Biochemist: The target is an HTH luxR-type domain-containing protein from Nitrobacteraceae, possibly just one domain of it.

Target sequence: MQIPDAEFATARRAIELLWDAVADLAKTTLQSHQMWLDDIESPALTIDENLVVRSMNSGFRRLVGEGVITLDRGTLSGSTPLITTQLRDAVRAAIIPDPNQKNVGSTVLISQEEQRFLFAVIGSIPGNTDPNLALIYVPQFNEETGAQRIALAFGLSWVEARIVRCILRGRCPRAIGLELGFTEETVRTYIKRVMLKVGINRQSEFFVLHSRTFSPFKLRQPGAPYITTSSSM

Starting minibinder: MSKEEKLEELEKRFKKFLKDFSKKAEKFEDRYEEAEGNEEKREKLLKDFKELLAEFEFTQFKFFLSFFSVLNKR

Here is the predicted structure of the unmutated complex.
């Protein structure tokens, strides 16, 4: 079977980035949950059946600061009582052992604002020795970051990257033209050119391509200085 | 089972998981294309796909934690 080179290149780069992040996480595995949680870009936390948070990363603290979800004296609650009940039920399901049930994450919609859907996914923690903890993870579908990653992977120009961002936001060619200052015809030409570069045949494939570039782990930026801090006090 | 055999088993399961997601993604692509001109239907399709993406990213994350667990055992 012959698989398109661009699809393999994108998938391979995503796997390599995730594998590098896994290797970095392995260096911190014998430490607290806080250590590897801080390597995760997406909001994440560990929590017990009473919604008392054990560990939380900076991404999740940002959600609390934005008012998407509430933390009061270490206890988590959603923006409504219904969301809080859904979160509690999901955590309890994730904690209760079921030898025949593989952990299938429970999904709770925690925010819907201007078509930005934030889903919390709750499940067990692989390899965890604490039987009373669950993981809450909030993937963020980010069109800006997605367009940048696609542009990097496939060598897209600045204009082409902006076109991709608009596509990921669900805009039609006419709306893209209005936003970017191009005619609809010019936009369609750019889209066709980008599709050829990334090896896809339909615009809907951009959404799937985006999903393959996402990494839950923080990635080292090219050229960023390393800050080495010895801290053991 | 050896570390190498455990890693091979996890890799096979991960590839199957990716294949299963690809089938769901293809269905989304077909429905999204068929809904051209129907903004309300496309918005609902995108919402459903983002929910599928959330489940996908979580499951992918758990696979990497499982790889990690195997790599750190003797």

How does the binder sit?

Structural biologist: Every structure and binding outcome here is computed, not measured. The binder's first helix lies along the target's Ser204 to Arg212 stretch. Its second crosses strands bearing target Phe119 and Tyr137, then reaches the helix carrying target Trp19. This design is our reference until a variant improves on it.

Biochemist: Take Glu29Leu with Glu51Lys. Binder Glu29 forms a salt bridge with target Arg202 but sits near target Glu205, while Glu51 rests on target Phe119.

Structural biologist: No real change is expected, so the reference stays. Leu29 touches only target Val208, and Lys51 adds target Thr107. Losing an attraction and a repulsion together may even out.

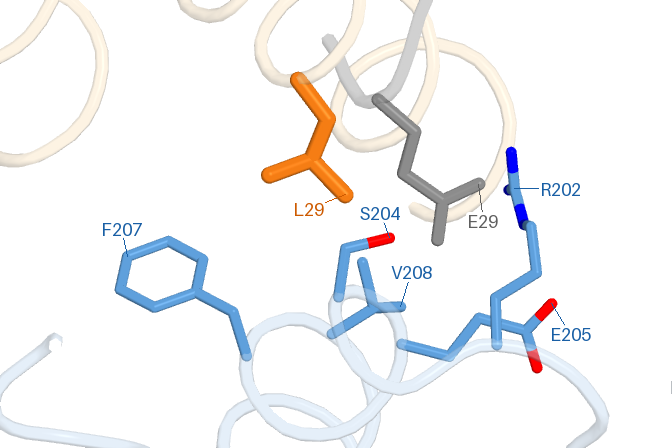
Glu29Leu near target Arg202, Glu205 and Val208, with the old side chain gray, the new one orange and target residues blue. The close-ups each come from a single predicted structure, whose polar contacts are dashed; the description keeps to bonds found in a majority of the models.

Biochemist: What about Phe28Arg, Glu33Ser and Lys47Ala? The original residues contact target Phe207, Ser204 and Phe117, respectively.

Structural biologist: That is expected to hurt badly. No reliable binding mode emerges. Lost aromatic packing or hydrogen bonds could be responsible, but the swaps can't be separated.

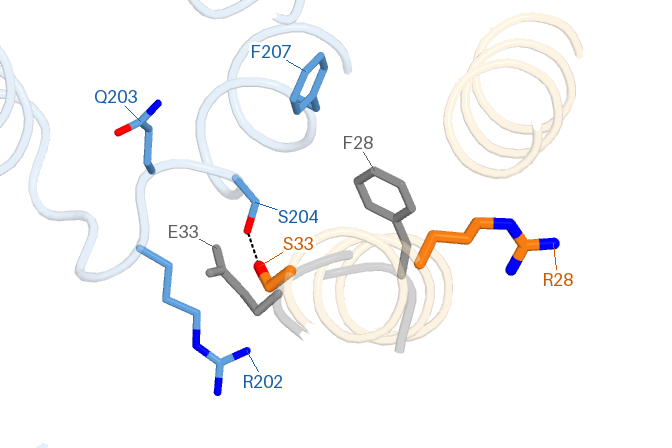
Glu33Ser and Phe28Arg beside target Arg202, Ser204 and Phe207.

Biochemist: And Tyr32Leu, where the ring lies against target Ser204 and Phe207?

Structural biologist: Predicted binding is about level, and the reference stands. Leu32 finds no lasting partner and the binder shifts. A new hydrogen bond from its Glu29 to target Ser204 may compensate.

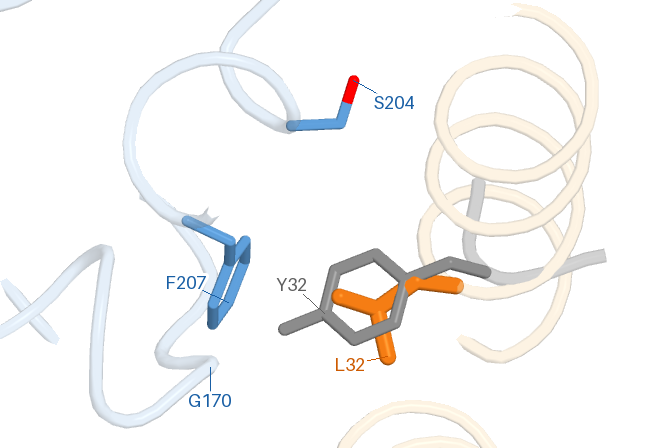
Tyr32Leu with target Ser204 and Phe207.

Biochemist: Binder Glu33 leans on target Arg202 and hydrogen-bonds to Ser204, including its backbone. What does Glu33Arg do?

Structural biologist: Reversing the charge is expected to hurt. The placement becomes uncertain, plausibly because arginine can't accept those bonds and repels target Arg202.

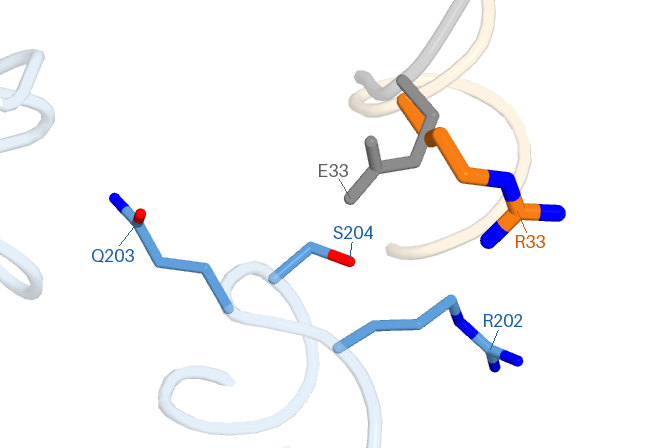
Glu33Arg by target Arg202, Gln203 and Ser204.

Biochemist: In the second helix, Glu57 lies against target Pro139 and Phe214. How does Glu57Ser fare?

Structural biologist: It is expected to help greatly, and becomes the reference. Ser57 stays against target Pro139 and hydrogen-bonds to Tyr137, while binder Glu51 gains a bond to target Thr107. A small hydroxyl probably suits this largely nonpolar spot better than a carboxylate, which is costly to bury.

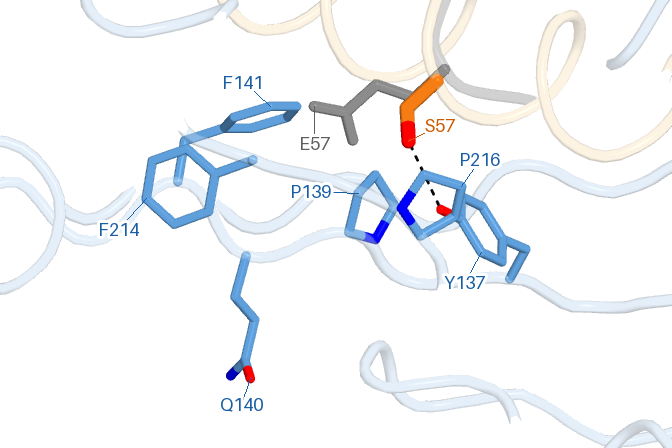
Glu57Ser among target Tyr137, Pro139 and Phe214.

Biochemist: Now Phe28Ile with Phe64Ile? The first ring meets target Phe207, the second target Ala21, Val22, Leu25 and Phe217.

Structural biologist: The pair is expected to hurt severely. The binder has no convincing position. Isoleucine is hydrophobic too, but may lack the reach and flat face needed at either site.

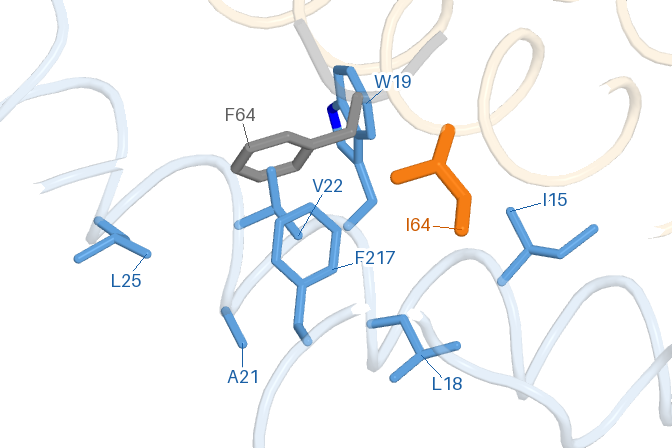
Phe64Ile near target Val22, Leu25 and Phe217.

Biochemist: Suppose those same Phe64 contacts face Phe64Leu, while Tyr32Ser replaces the ring on target Ser204 and Phe207.

Structural biologist: This is expected to hurt a great deal. Ser32 makes no stable contact, Leu64 keeps only target Val22 and Phe217, and binder Phe28 leaves target Phe207. Packing seems to thin in both regions.

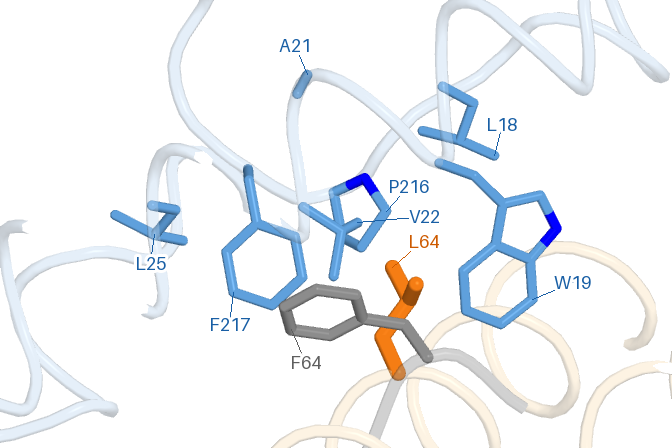
Phe64Leu with target Val22, Leu25 and Phe217.

Biochemist: Back at Glu33, with its bonds to target Ser204, what about Glu33Met?

Structural biologist: Methionine is expected to hurt. It still touches target Arg202 and Ser204 but makes no hydrogen bonds, suggesting that filling the space is not enough.

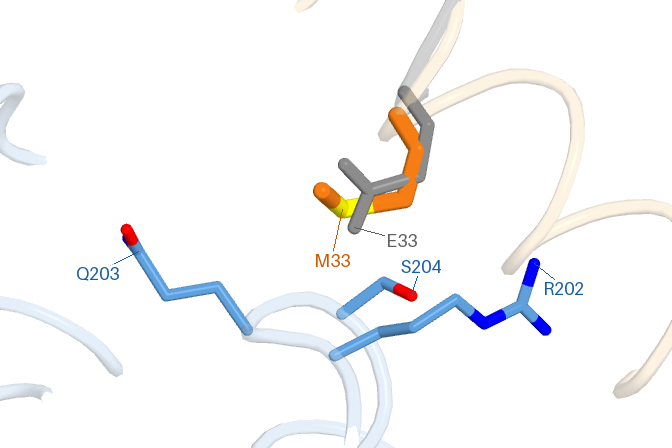
Glu33Met beside target Arg202 and Ser204.

Biochemist: And Glu33Gln, putting an amide where that carboxylate meets target Ser204?

Structural biologist: It too is expected to hurt. Gln33 retains only the contact with target Arg202. Since the shape is nearly unchanged, the negative charge probably matters, strengthening the bonds and complementing the arginine.

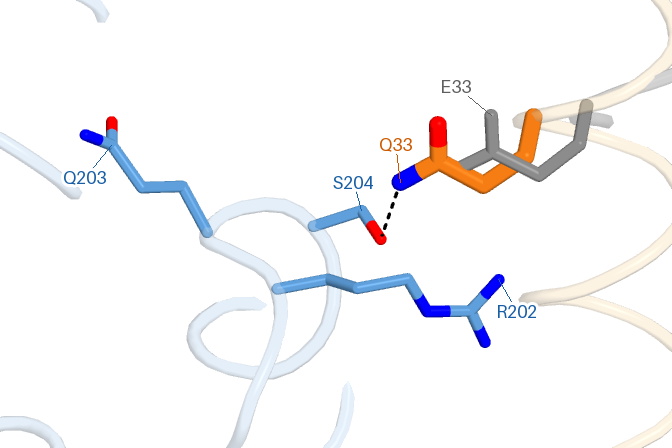
Glu33Gln beside target Arg202 and Ser204.

Biochemist: Consider Leu18His, Ser22Gln and Phe49Met. In the reference, Leu18 touches target Met233, Ser22 has no regular partner, and Phe49 covers target Phe207 and Val208.

Structural biologist: Together they are expected to hurt. His18 grazes target Arg212, Gln22 hydrogen-bonds to it, and Met49 keeps both partners. Elsewhere, binder Glu29 loses a backbone bond to target Ser204 and Phe64 loses some packing, but no single cause is evident.

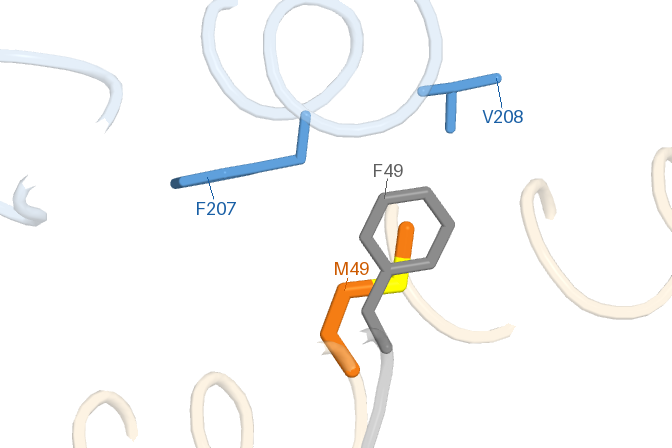
Phe49Met against target Phe207 and Val208.

Biochemist: What of Glu4Arg, Phe58Ala and Leu71Lys? Glu4 has no stable contact, Phe58 sits on target Val121, Gly123, Leu135 and Tyr137, and Leu71 meets target Trp19.

Structural biologist: They are expected to hurt substantially. The binder moves, Arg4 remains unengaged, Lys71 still meets target Trp19, and Ala58 only brushes the strands. Emptying that hydrophobic patch is the likeliest cause, though it isn't isolated.

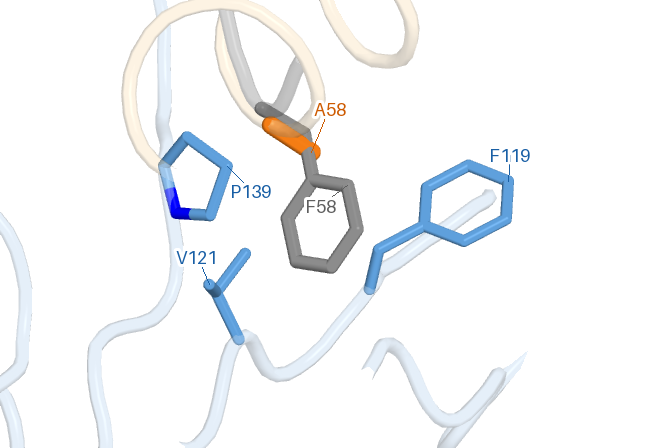
Phe58Ala near target Phe119, Val121 and Pro139, with the old binder laid onto the new pose.

Biochemist: How about Leu18Lys with Lys62His? Leu18 touches target Met233, while Lys62 hydrogen-bonds to target Asn103 and Ser124 and rests on Pro126.

Structural biologist: This variant is expected to help, and takes over as the reference. Lys18 has no persistent contact. His62 lies against target Val104 and Pro126 and bonds to both the backbone and side chain of Ser124. A polar ring may suit these loops by packing and bonding at once, though either swap could contribute.

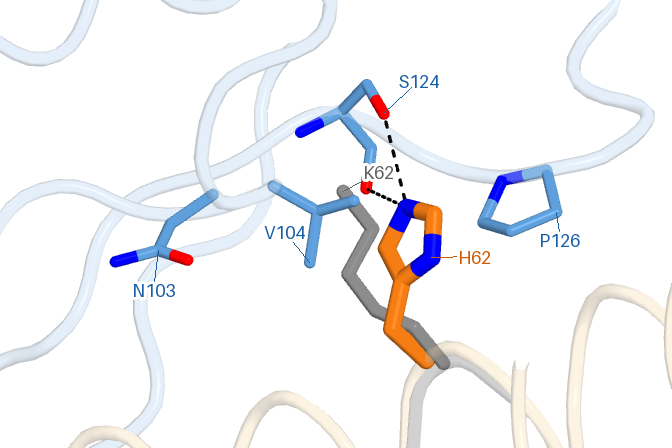
Lys62His among target Asn103, Val104, Ser124 and Pro126.

Biochemist: Then Ala54Phe with Phe64Ile? Ala54 sits on target Pro139, and Phe64 now contacts target Leu18 and Phe217.

Structural biologist: Those are expected to hurt heavily. No dependable complex is predicted. A ring at 54 may crowd target Pro139, and every variant replacing Phe64 has fared poorly, although always with another swap present.

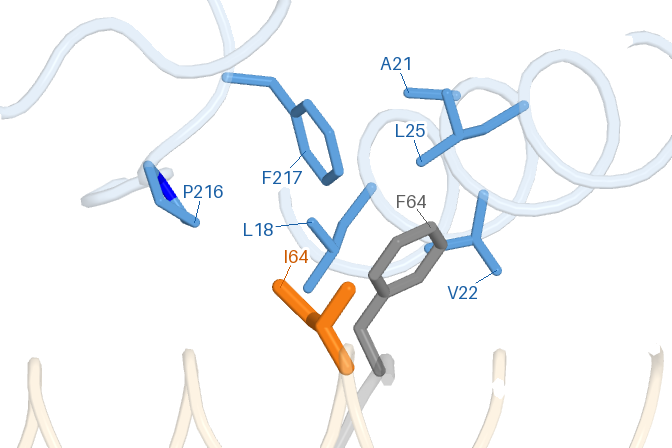
Phe64Ile near target Leu18 and Phe217.

Biochemist: Binder Leu65 nestles against target Trp36 and Pro126. What happens with Leu65Glu?

Structural biologist: Alone, it is expected to hurt sharply. The binder no longer settles reliably, probably because a charge pressed against these nonpolar rings gives up water without gaining a partner.

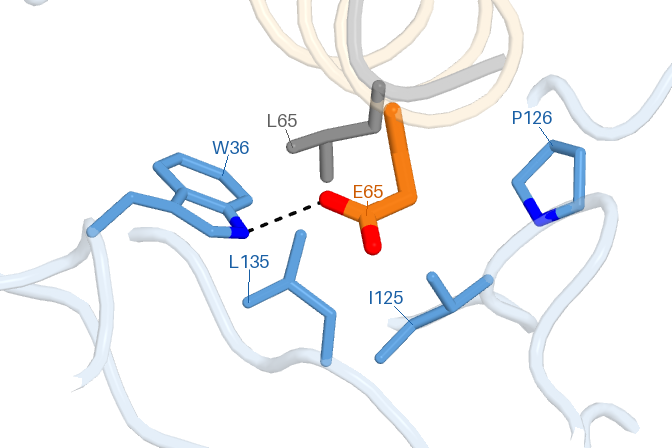
Leu65Glu by target Trp36 and Pro126.

Biochemist: And Glu43Arg with Phe68Ile? Glu43 hydrogen-bonds to target Gln115, and Phe68 touches target Val22.

Structural biologist: Little difference is expected, so the reference is unchanged. Arg43 lies on target Phe117 and Ile68 on target Ala26. Each trades one contact for another, suggesting some tolerance here.

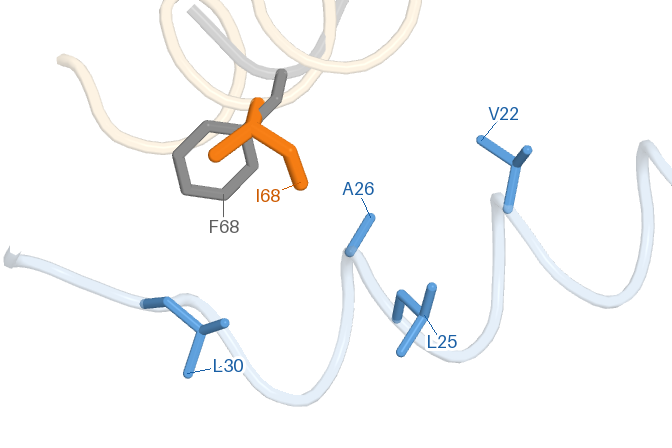
Phe68Ile near target Val22 and Ala26.

Biochemist: What about Leu46Met, Lys50Met and Phe61Leu? Leu46 meets target Phe207, Lys50 forms a salt bridge with target Glu143, and Phe61 sits among target Trp36, Ile40, Leu135, Tyr137, Pro216 and Phe217.

Structural biologist: The combination is expected to help, making it the reference. Met46 keeps target Phe207, and Leu61 keeps its partners except Trp36 and Leu135. Met50 gives up the salt bridge and spans target Phe117, Phe119 and Phe141. A flexible nonpolar chain plausibly suits that aromatic cluster, but the credit belongs to the three together.

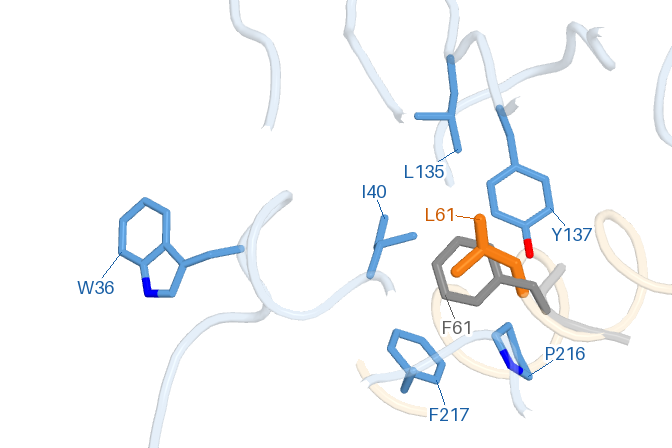
Phe61Leu among target Ile40, Tyr137, Pro216 and Phe217.

Biochemist: Which design comes out best overall?

Structural biologist: That one, carrying Leu18Lys, Leu46Met, Lys50Met, Glu57Ser, Phe61Leu and Lys62His. Its interface is confidently modelled, with Lys18 now forming a salt bridge to target Asp20, and its predicted binding is far better than the starting design's.

Final sequence: MSKEEKLEELEKRFKKFKKDFSKKAEKFEDRYEEAEGNEEKREKLMKDFMELLAEFSFTQLHFFLSFFSVLNKR

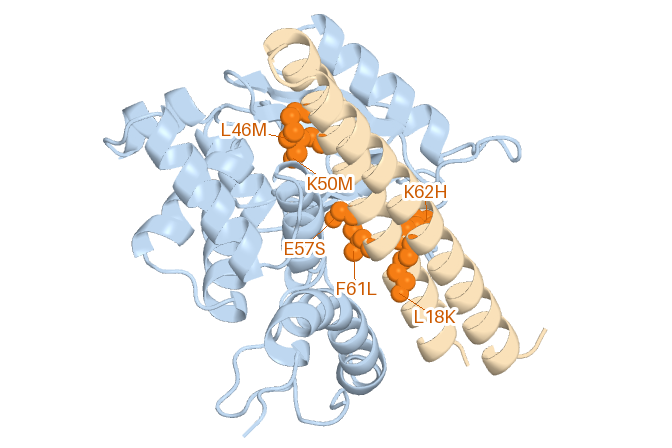
The whole final complex, target pale blue and binder pale orange, with side chains that differ from the start as orange spheres.

Biochemist: So what does this target want from a binder?

Structural biologist: The predictions favor a mostly hydrophobic face with a few precise polar groups. Single swaps give the clearest guidance: glutamate at binder position 33 for target Arg202 and Ser204, serine at 57 for target Tyr137, and leucine at 65 against target Pro126.

Combined swaps suggest keeping phenylalanine at 28 for target Phe207, at 58 over the strands, and at 64 beside target Phe217. They also favor methionine at 50 in the aromatic cluster and histidine at 62 by target Ser124, and accommodate methionine at 46 and leucine at 61.

The predictions argue against removing the negative charge at 33 or placing one at 57 or 65 and, less certainly, against enlarging Ala54 or shrinking the rings at 28, 58 and 64.